# Tuning a nanobody against a Burkholderiaceae DUF4440 protein

The target is a DUF4440 domain-containing protein from Burkholderiaceae: MTTEPALQQLAAELEARRWNLILQGDAQTLSTLLSDDLLFVHSSGLSDSKQSYLSSIEAGAAVYHSADREIASVVPLGDAAFFVTGTVRMAVTLRGTPRTLHSVFTVVWRREEDTWRLALHQTTALPA

The starting binder is a nanobody (VHH) of 112 residues: EVQLVESGGGLVQAGGSLRLSCVASGIILRKSRNAWYRQPPGNERDWVATIKGEKLFYADSVKGRFTVSRDNAKNTLYLQMNSLEPEDTATYYCWDVDNRIWGQGTLVTVSS

This is the structural model for those sequences.
Amino acid sequence: MTTEPALQQLAAELEARRWNLILQGDAQTLSTLLSDDLLFVHSSGLSDSKQSYLSSIEAGAAVYHSADREIASVVPLGDAAFFVTGTVRMAVTLRGTPRTLHSVFTVVWRREEDTWRLALHQTTALPA
Amino acid sequence: EVQLVESGGGLVQAGGSLRLSCVASGIILRKSRNAWYRQPPGNERDWVATIKGEKLFYADSVKGRFTVSRDNAKNTLYLQMNSLEPEDTATYYCWDVDNRIWGQGTLVTVSS
């Protein structure tokens, strides 16, 4: 059975909003989409908390120029959470060096009161 | 047309201080995020500090020793470097994050 169209639409909207804010470097608004206990794992294996992730975007240590995403699946975890899988190809400047990254991703969205927030992000680099 | 020019580098003894300047033309620094990077000999550039409006961000390795600031009237970015260590030896670059423009660099050598 296909996942409910409403959940697929919600996931697409949340992921699109999250990435638009990342591309704009809008750390203040992005903060409202992130759980306070966020774990953000990069394809390098380094991890960030909510605060350190937002600080890196705000400080310009990571600047995202483009992100082409393909959602592969959206899977509910009860009625208050779901995970999204897919691939992303990014053009990014990391510590002043332009790079292209291509990764599989898994993210978990969780409802906190009346708001959906990102609770976990992890990417794994795809082979060159 | 757009240019960032660093100055203030030189030779200094360990424990000493230097102040670097970065003068901008063709862009207005206060409308962007402005950063300092450094490139130690034989290594990649590494982030040092960023100023965004009134917010200041520092790499862990320089916290408490370095201070970034900006004079908006002079369109100039500064890096005050105190308690210098030999590991701070590098070419220091001014970087305008949002316009993606590098300066030419100024060499800092810290001797023991």

Numbering runs sequentially along each chain and follows no antibody scheme. Every structure and binding outcome here comes from computation, not from experiment.

The site centers on a helical stretch of the target that includes Ile57, Glu58 and Ala59, the loop that follows at Gly60 and Ala61, and another loop carrying Arg95 and Gly96. In the starting complex, binder Arg33 in CDR1 and Thr50 in CDR2 hydrogen-bond to the helix backbone, while Lys52, Lys55 and Phe57 of CDR2 gather around target Glu58. From CDR3, Val97 rests on target Gly60 and Arg100 reaches target His65. The binder's framework also takes part: Tyr37 and Asp46 meet target Arg95, Trp47 lies against target Ala59, and Trp102 against target Gly96.

Each mutant is built on, and compared with, the best design so far, called the parent sequence.

## 1. Mutant R30G/A59D

The short version for R30G/A59D is that better binding is predicted. Binder position 30, in CDR1, has no lasting contact with the target as either arginine or glycine. Framework Ala59 has none either, but the aspartate replacing it forms a salt bridge with target Arg95. Elsewhere, binder Glu44 gains a salt bridge with target Arg99, and binder Trp47 settles against target Ala61 and Arg95.

A carboxylate beside a positively charged part of the target is a plausible source of the gain, although this mutant cannot separate the two substitutions. Both are carried forward.

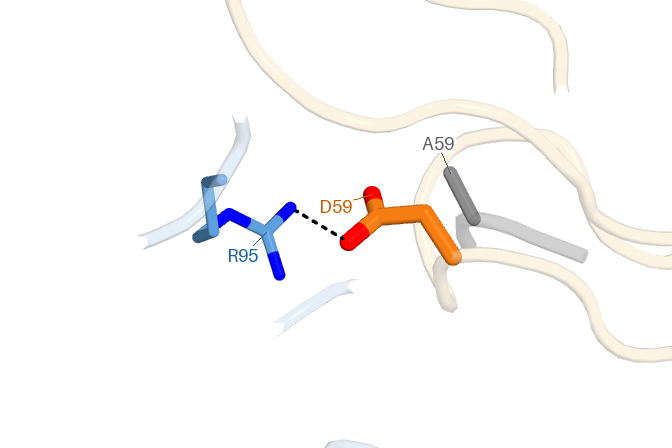
A59D beside target Arg95, with the old side chain in gray, the new one in orange and the target in blue. Only one of the repeated predictions is pictured each time, with dashes for its possible hydrogen bonds; some don't hold up in repeat predictions, and the text doesn't count them.

## 2. Mutant K31L

The modeled complex suggests that K31L loosens binding relative to the parent sequence. This CDR1 position makes no steady contact with the target before or after the charged side chain becomes hydrophobic, so the contacts do not explain the loss. Lys31 stays.

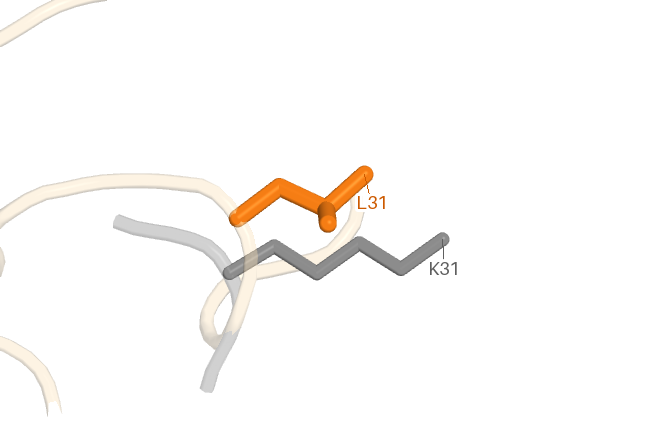
K31L, with no target residue close enough to be drawn.

## 3. Mutant R33F/V97L

With R33F/V97L, predicted binding suffers badly. In the parent sequence, Arg33 hydrogen-bonds to the backbone of target Ile57 and Glu58, while Val97 in CDR3 only grazes target Ala59, Gly60 and Val63. The mutant cannot be placed reliably on the target, so its contacts are unknown.

A phenyl ring cannot donate arginine's hydrogen bonds, and leucine may need more room than valine has. Either substitution could be responsible, and neither is kept.

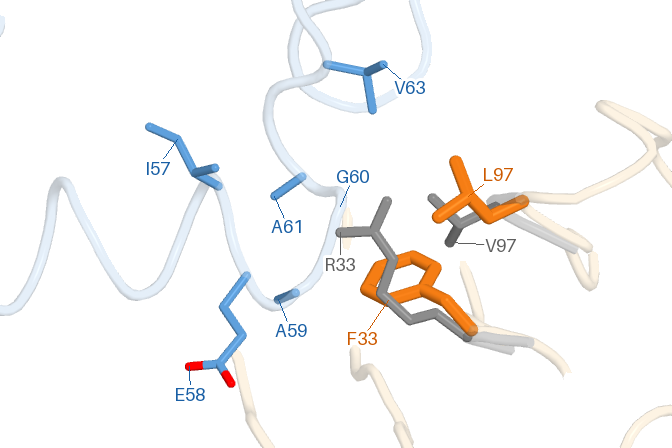
R33F/V97L laid onto the parent's pose, with target Ile57, Glu58, Ala59, Gly60, Ala61 and Val63.

## 4. Mutant D59A/V97I

Carrying D59A/V97I, the binder is expected to bind worse than the parent sequence. Returning binder position 59 to alanine removes its salt bridge with target Arg95, and binder Trp47 loses its packing against that arginine. Ile97 skims the same target residues as valine did, while binder Trp95 gains contact with target Val63 and Thr93.

The weakened hold on target Arg95 seems the likelier cause, but the isoleucine may contribute. Both substitutions are dropped.

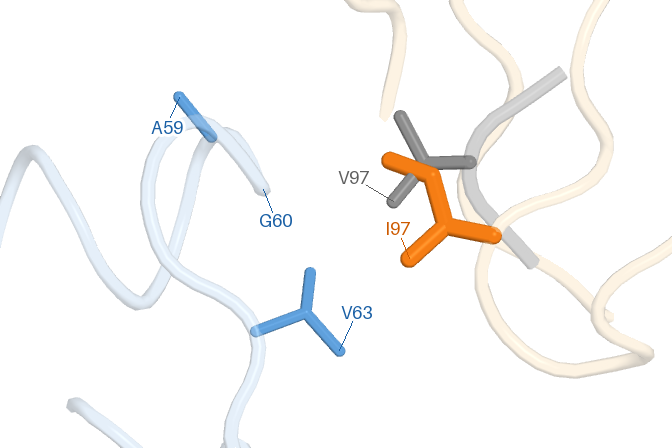
V97I beside target Ala59, Gly60 and Val63.

## 5. Mutant R100P

In short, R100P is predicted to make binding much worse. In this parent sequence, Arg100 of CDR3 hydrogen-bonds to target His65, and with proline there the model finds no convincing arrangement of the complex. Proline cannot make that bond and also restricts the backbone, and the loop in its present form may tolerate one or both changes poorly. The parent sequence stands.

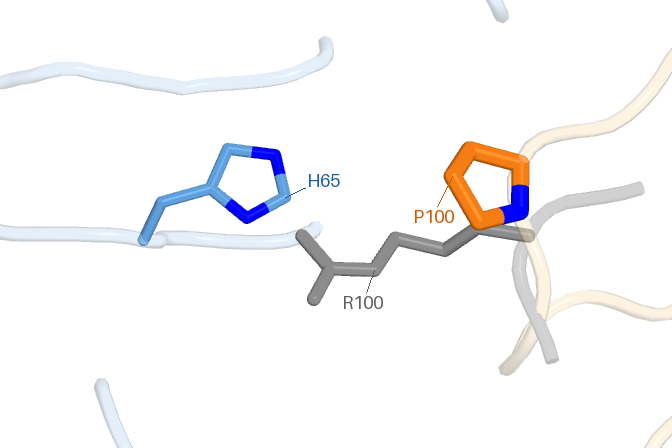
R100P laid onto the parent's pose, with target His65.

## 6. Mutant W95N

Modeling suggests that W95N tightens binding compared with the parent sequence. Neither tryptophan nor asparagine at this CDR3 position holds a steady contact with the target, and binder Trp102 actually loses its packing against target Gly96.

The contacts therefore do not account for the gain. One possibility is that replacing a bulky ring with a small polar group lets CDR3 settle differently. Asn95 joins the parent sequence.

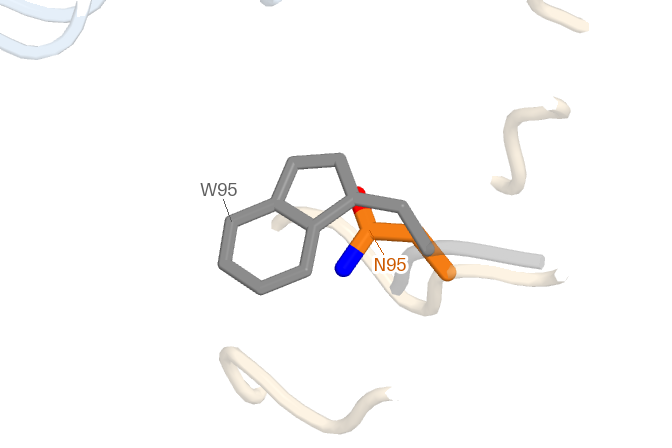
W95N, with no target residue near enough to be shown.

## 7. Mutant D59G

As for D59G, predicted binding suffers. Binder Asp59 forms a salt bridge with target Arg95, whereas glycine has no side chain to offer and makes no lasting contact. Because this substitution comes alone, it is cleaner evidence that the aspartate matters, probably through its charge, though glycine's flexibility could also play a part. Asp59 is retained.

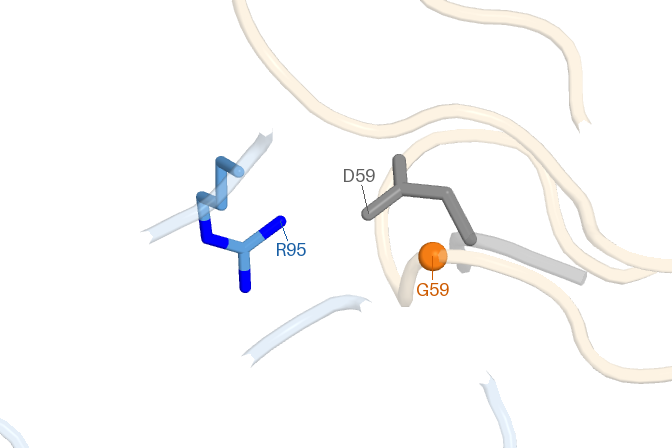
D59G beside target Arg95.

## 8. Mutant V97K

Carrying V97K, the binder is predicted to bind far worse than the parent sequence. Binder Val97 lightly brushes target Ala59 and Gly60. Lysine packs against Gly60 and hydrogen-bonds to its backbone, so the contacts alone would suggest an improvement.

A possible explanation is that the charged amine gives up water beside an uncharged stretch of the target without gaining a salt bridge in return. Added contact need not be favorable contact. Val97 stays.

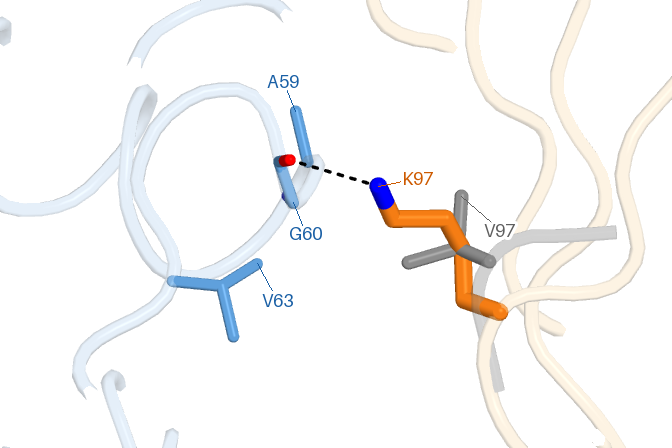
V97K beside target Ala59, Gly60 and Val63.

## 9. Mutant R33N/K55R

The short version for R33N/K55R is much worse predicted binding. Binder Asn33 scarcely reaches target Glu58, and the hydrogen bonds that arginine made to the backbone of Ile57 and Glu58 are gone. In CDR2, Arg55 keeps the salt bridge with target Glu58 and packs against it, but binder Lys52 loses its own salt bridge to that glutamate.

Asparagine is probably too short to do arginine's job, although this pair alone cannot assign the blame. Neither substitution is kept.

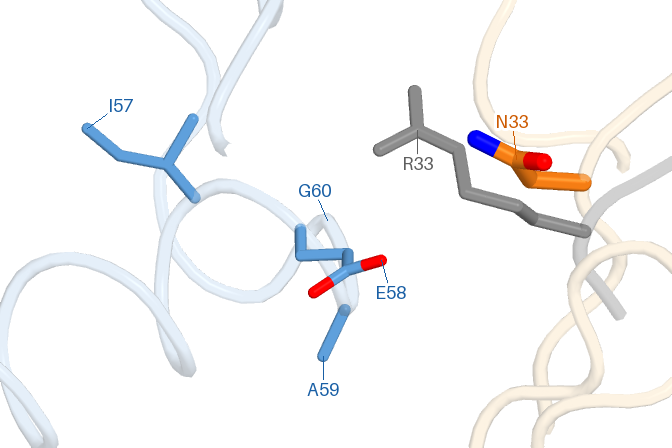
R33N beside target Ile57, Glu58, Ala59 and Gly60.

## 10. Mutant R33K/R100N

The modeled complex suggests that R33K/R100N greatly loosens binding relative to the parent sequence. Lys33 keeps the positive charge but loses the backbone hydrogen bonds, merely grazing target Glu58, Ala59 and Gly60. Binder Arg100 by now only brushes target His65, and asparagine there has no steady contact. Binder Lys52 stops packing against target Glu58, while binder Arg45 and Trp102 pick up contacts with target Gly96.

The substitutions are again confounded, but every mutant so far that replaces Arg33 fares very poorly. This suggests that the target backbone needs the reach and hydrogen-bonding geometry of the guanidinium group, beyond its charge. The parent sequence is unchanged.

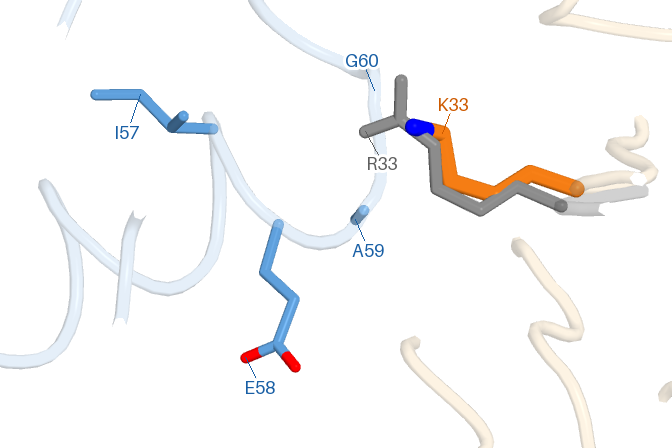
R33K beside target Ile57, Glu58, Ala59 and Gly60.

## 11. Mutant T50I

With T50I, computed binding suffers severely. Thr50 in CDR2 both packs against target Ala59 and hydrogen-bonds to its backbone, and the mutant yields no trustworthy pose. Isoleucine keeps threonine's branched shape but puts an ethyl group where the hydroxyl was, so it likely loses the bond and crowds a close fit. Thr50 stays.

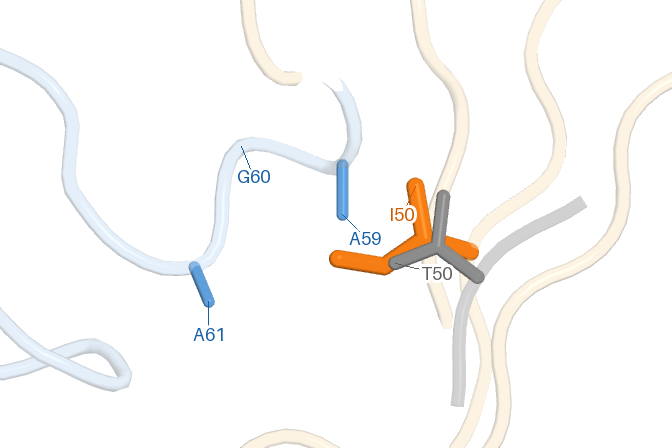
T50I with target Ala59, Gly60 and Ala61.

## 12. Mutant F57M

Carrying F57M, the binder is expected to bind worse than the parent sequence. Phe57 in CDR2 lies against target Ser55, Glu58 and Ala59, and methionine keeps only the contacts with Glu58 and Ala59. The effects spread: binder Lys52 no longer packs against target Glu58, and target Arg95 loses both its packing with binder Trp47 and its salt bridge with binder Asp59. Binder Trp102 does regain target Gly96.

A flat, rigid ring may seat the binder on the helix better than a flexible chain can. Phe57 is retained.

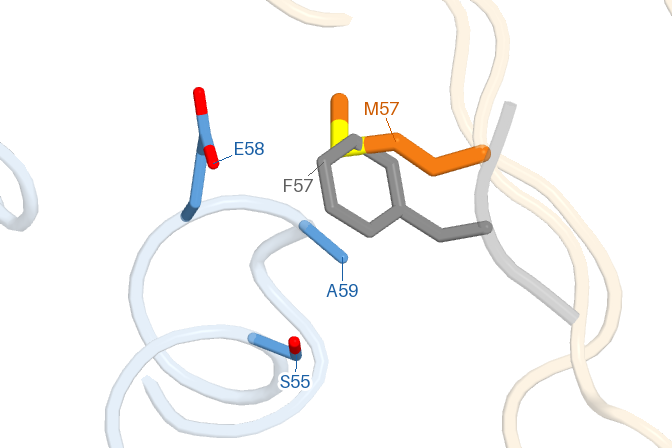
F57M beside target Ser55, Glu58 and Ala59.

## 13. Mutant T50F

In brief, T50F is predicted to bind far worse. The small threonine that hydrogen-bonds and packs at target Ala59 becomes a large ring with no hydroxyl, and the complex can no longer be modeled with confidence. Together with T50I, this points to a need for a small polar side chain, though neither mutant separates size from hydrogen bonding. The substitution is dropped.

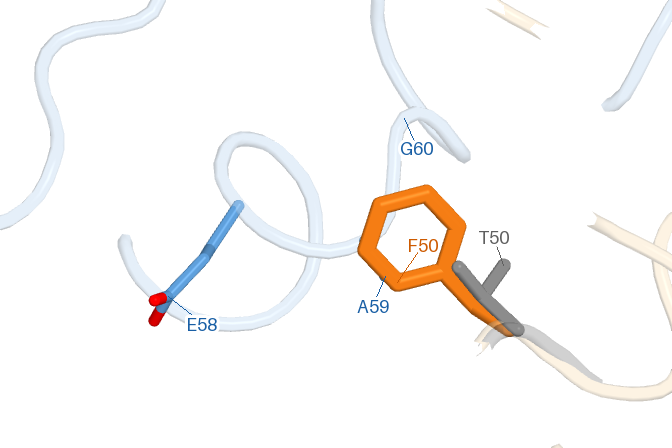
T50F laid onto the parent's pose, with target Glu58, Ala59 and Gly60.

## 14. Mutant R100P

The modeled complex suggests that R100P tightens binding relative to the current parent sequence. Arg100 has only a glancing contact with target His65 to lose. Proline makes no steady contact itself, but binder Trp47 gains a backbone-to-backbone hydrogen bond with target Arg95, and binder Val97 now packs against target Gly60.

The same substitution is very damaging in mutant 5, and the two parents differ only by W95N. With Asn95 present, proline may steady a CDR3 shape that suits the target. The effect of a substitution can thus reverse with its background. Pro100 is carried forward.

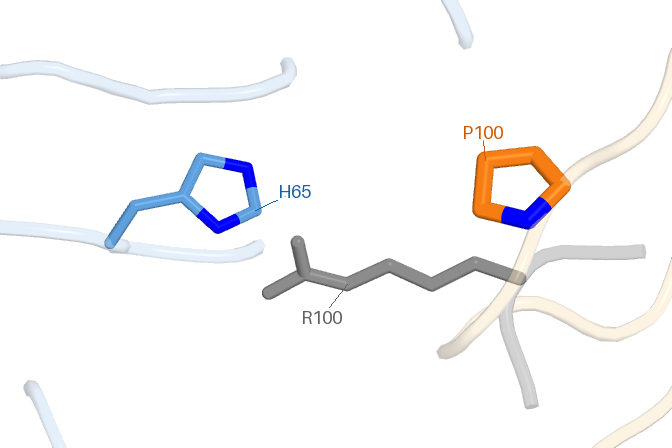
R100P beside target His65.

## 15. Mutant K55R

On the matter of K55R, predicted binding is essentially unaffected. Binder Lys55 packs against target Glu58 and forms a salt bridge with it, and arginine keeps the bridge without the packing. This tolerance suggests that R33N is the main problem in mutant 9, although the backgrounds differ. With no clear gain, Lys55 stays.

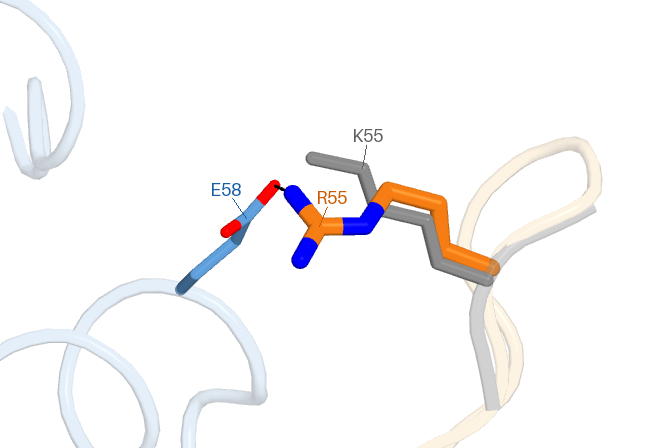
K55R beside target Glu58.

## 16. Mutant K55S

Carrying K55S, the binder is predicted to bind about as well as the parent sequence. Serine gives up both the packing and the salt bridge with target Glu58, at no evident cost. Binder Lys52 already pairs with that glutamate, which may make the charge at position 55 redundant. The parent sequence keeps its lysine.

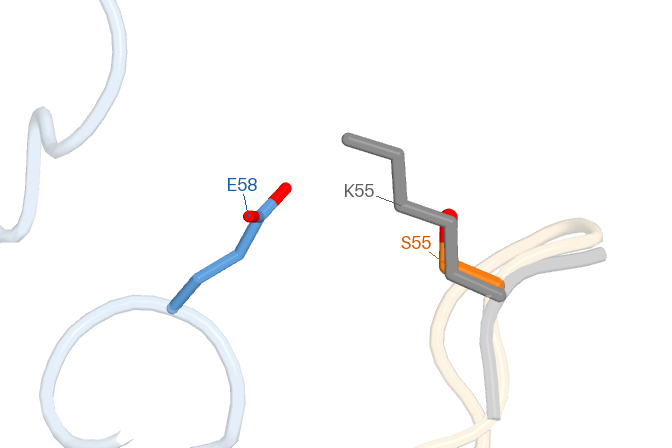
K55S beside target Glu58.

## 17. Mutant F57Q

The short version for F57Q is that much worse binding is expected. In this parent sequence, Phe57 rests against target Glu58 and Ala59. Glutamine still packs against Ala59 and adds hydrogen bonds to the backbone of target Ser55 and Ala59, but it no longer packs against Glu58. Binder Lys52 also loses both its packing and its salt bridge with that glutamate.

As with methionine, removing the ring disturbs Lys52, so phenylalanine may help organize the binder around target Glu58. The substitution is not kept.

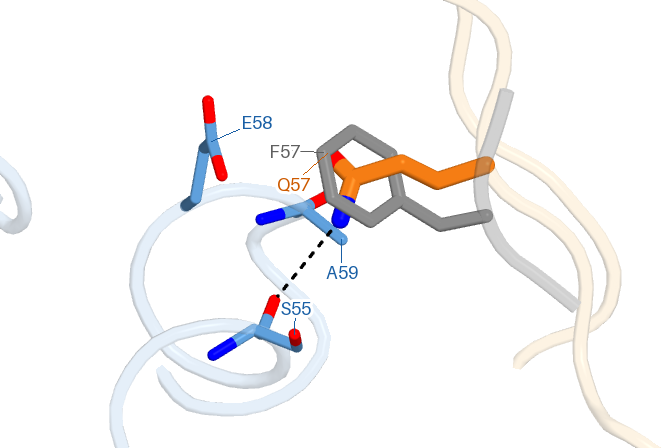
F57Q beside target Ser55, Glu58 and Ala59.

## The resulting design

The best design overall carries R30G/A59D/W95N/R100P: EVQLVESGGGLVQAGGSLRLSCVASGIILGKSRNAWYRQPPGNERDWVATIKGEKLFYDDSVKGRFTVSRDNAKNTLYLQMNSLEPEDTATYYCNDVDNPIWGQGTLVTVSS

It is predicted to bind far better than the starting nanobody, and its interface is modeled with confidence. Of the new residues, only Asp59 contacts the target steadily.

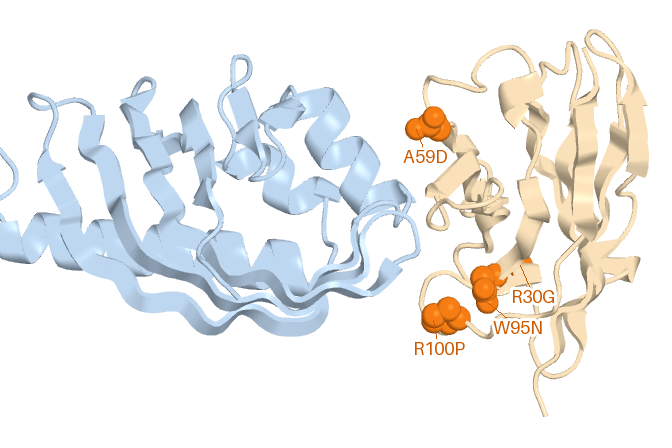
The whole final complex, with the target in pale blue, the binder in pale orange and the side chains that differ from the start as orange spheres.

## What this target wants from a binder

At the target's helix, the predictions favor hydrogen bonds to the backbone, made by a long arginine at binder position 33 and a small threonine at position 50. They also favor the aromatic ring of Phe57 against target Glu58 and Ala59, with Lys52 supplying a positive partner for the glutamate. Binder position 55 is more forgiving, accepting arginine or serine.

Around target Arg95 and Arg99, the favored surface is acidic framework: Asp46 and Asp59 pair with Arg95 and Glu44 with Arg99, while Tyr37 and Trp47 provide aromatic packing. Of these binder positions, only 59 is tested by substitution. In CDR3, the predictions favor Val97 against target Gly60, asparagine at position 95, and proline at position 100 once that asparagine is present.

The predictions argue against replacing binder Arg33, even with lysine, and against larger hydrophobic residues at position 50, flexible replacements for Phe57, loss of the acid at 59, lysine at 97, leucine at 31, and Pro100 alongside Trp95.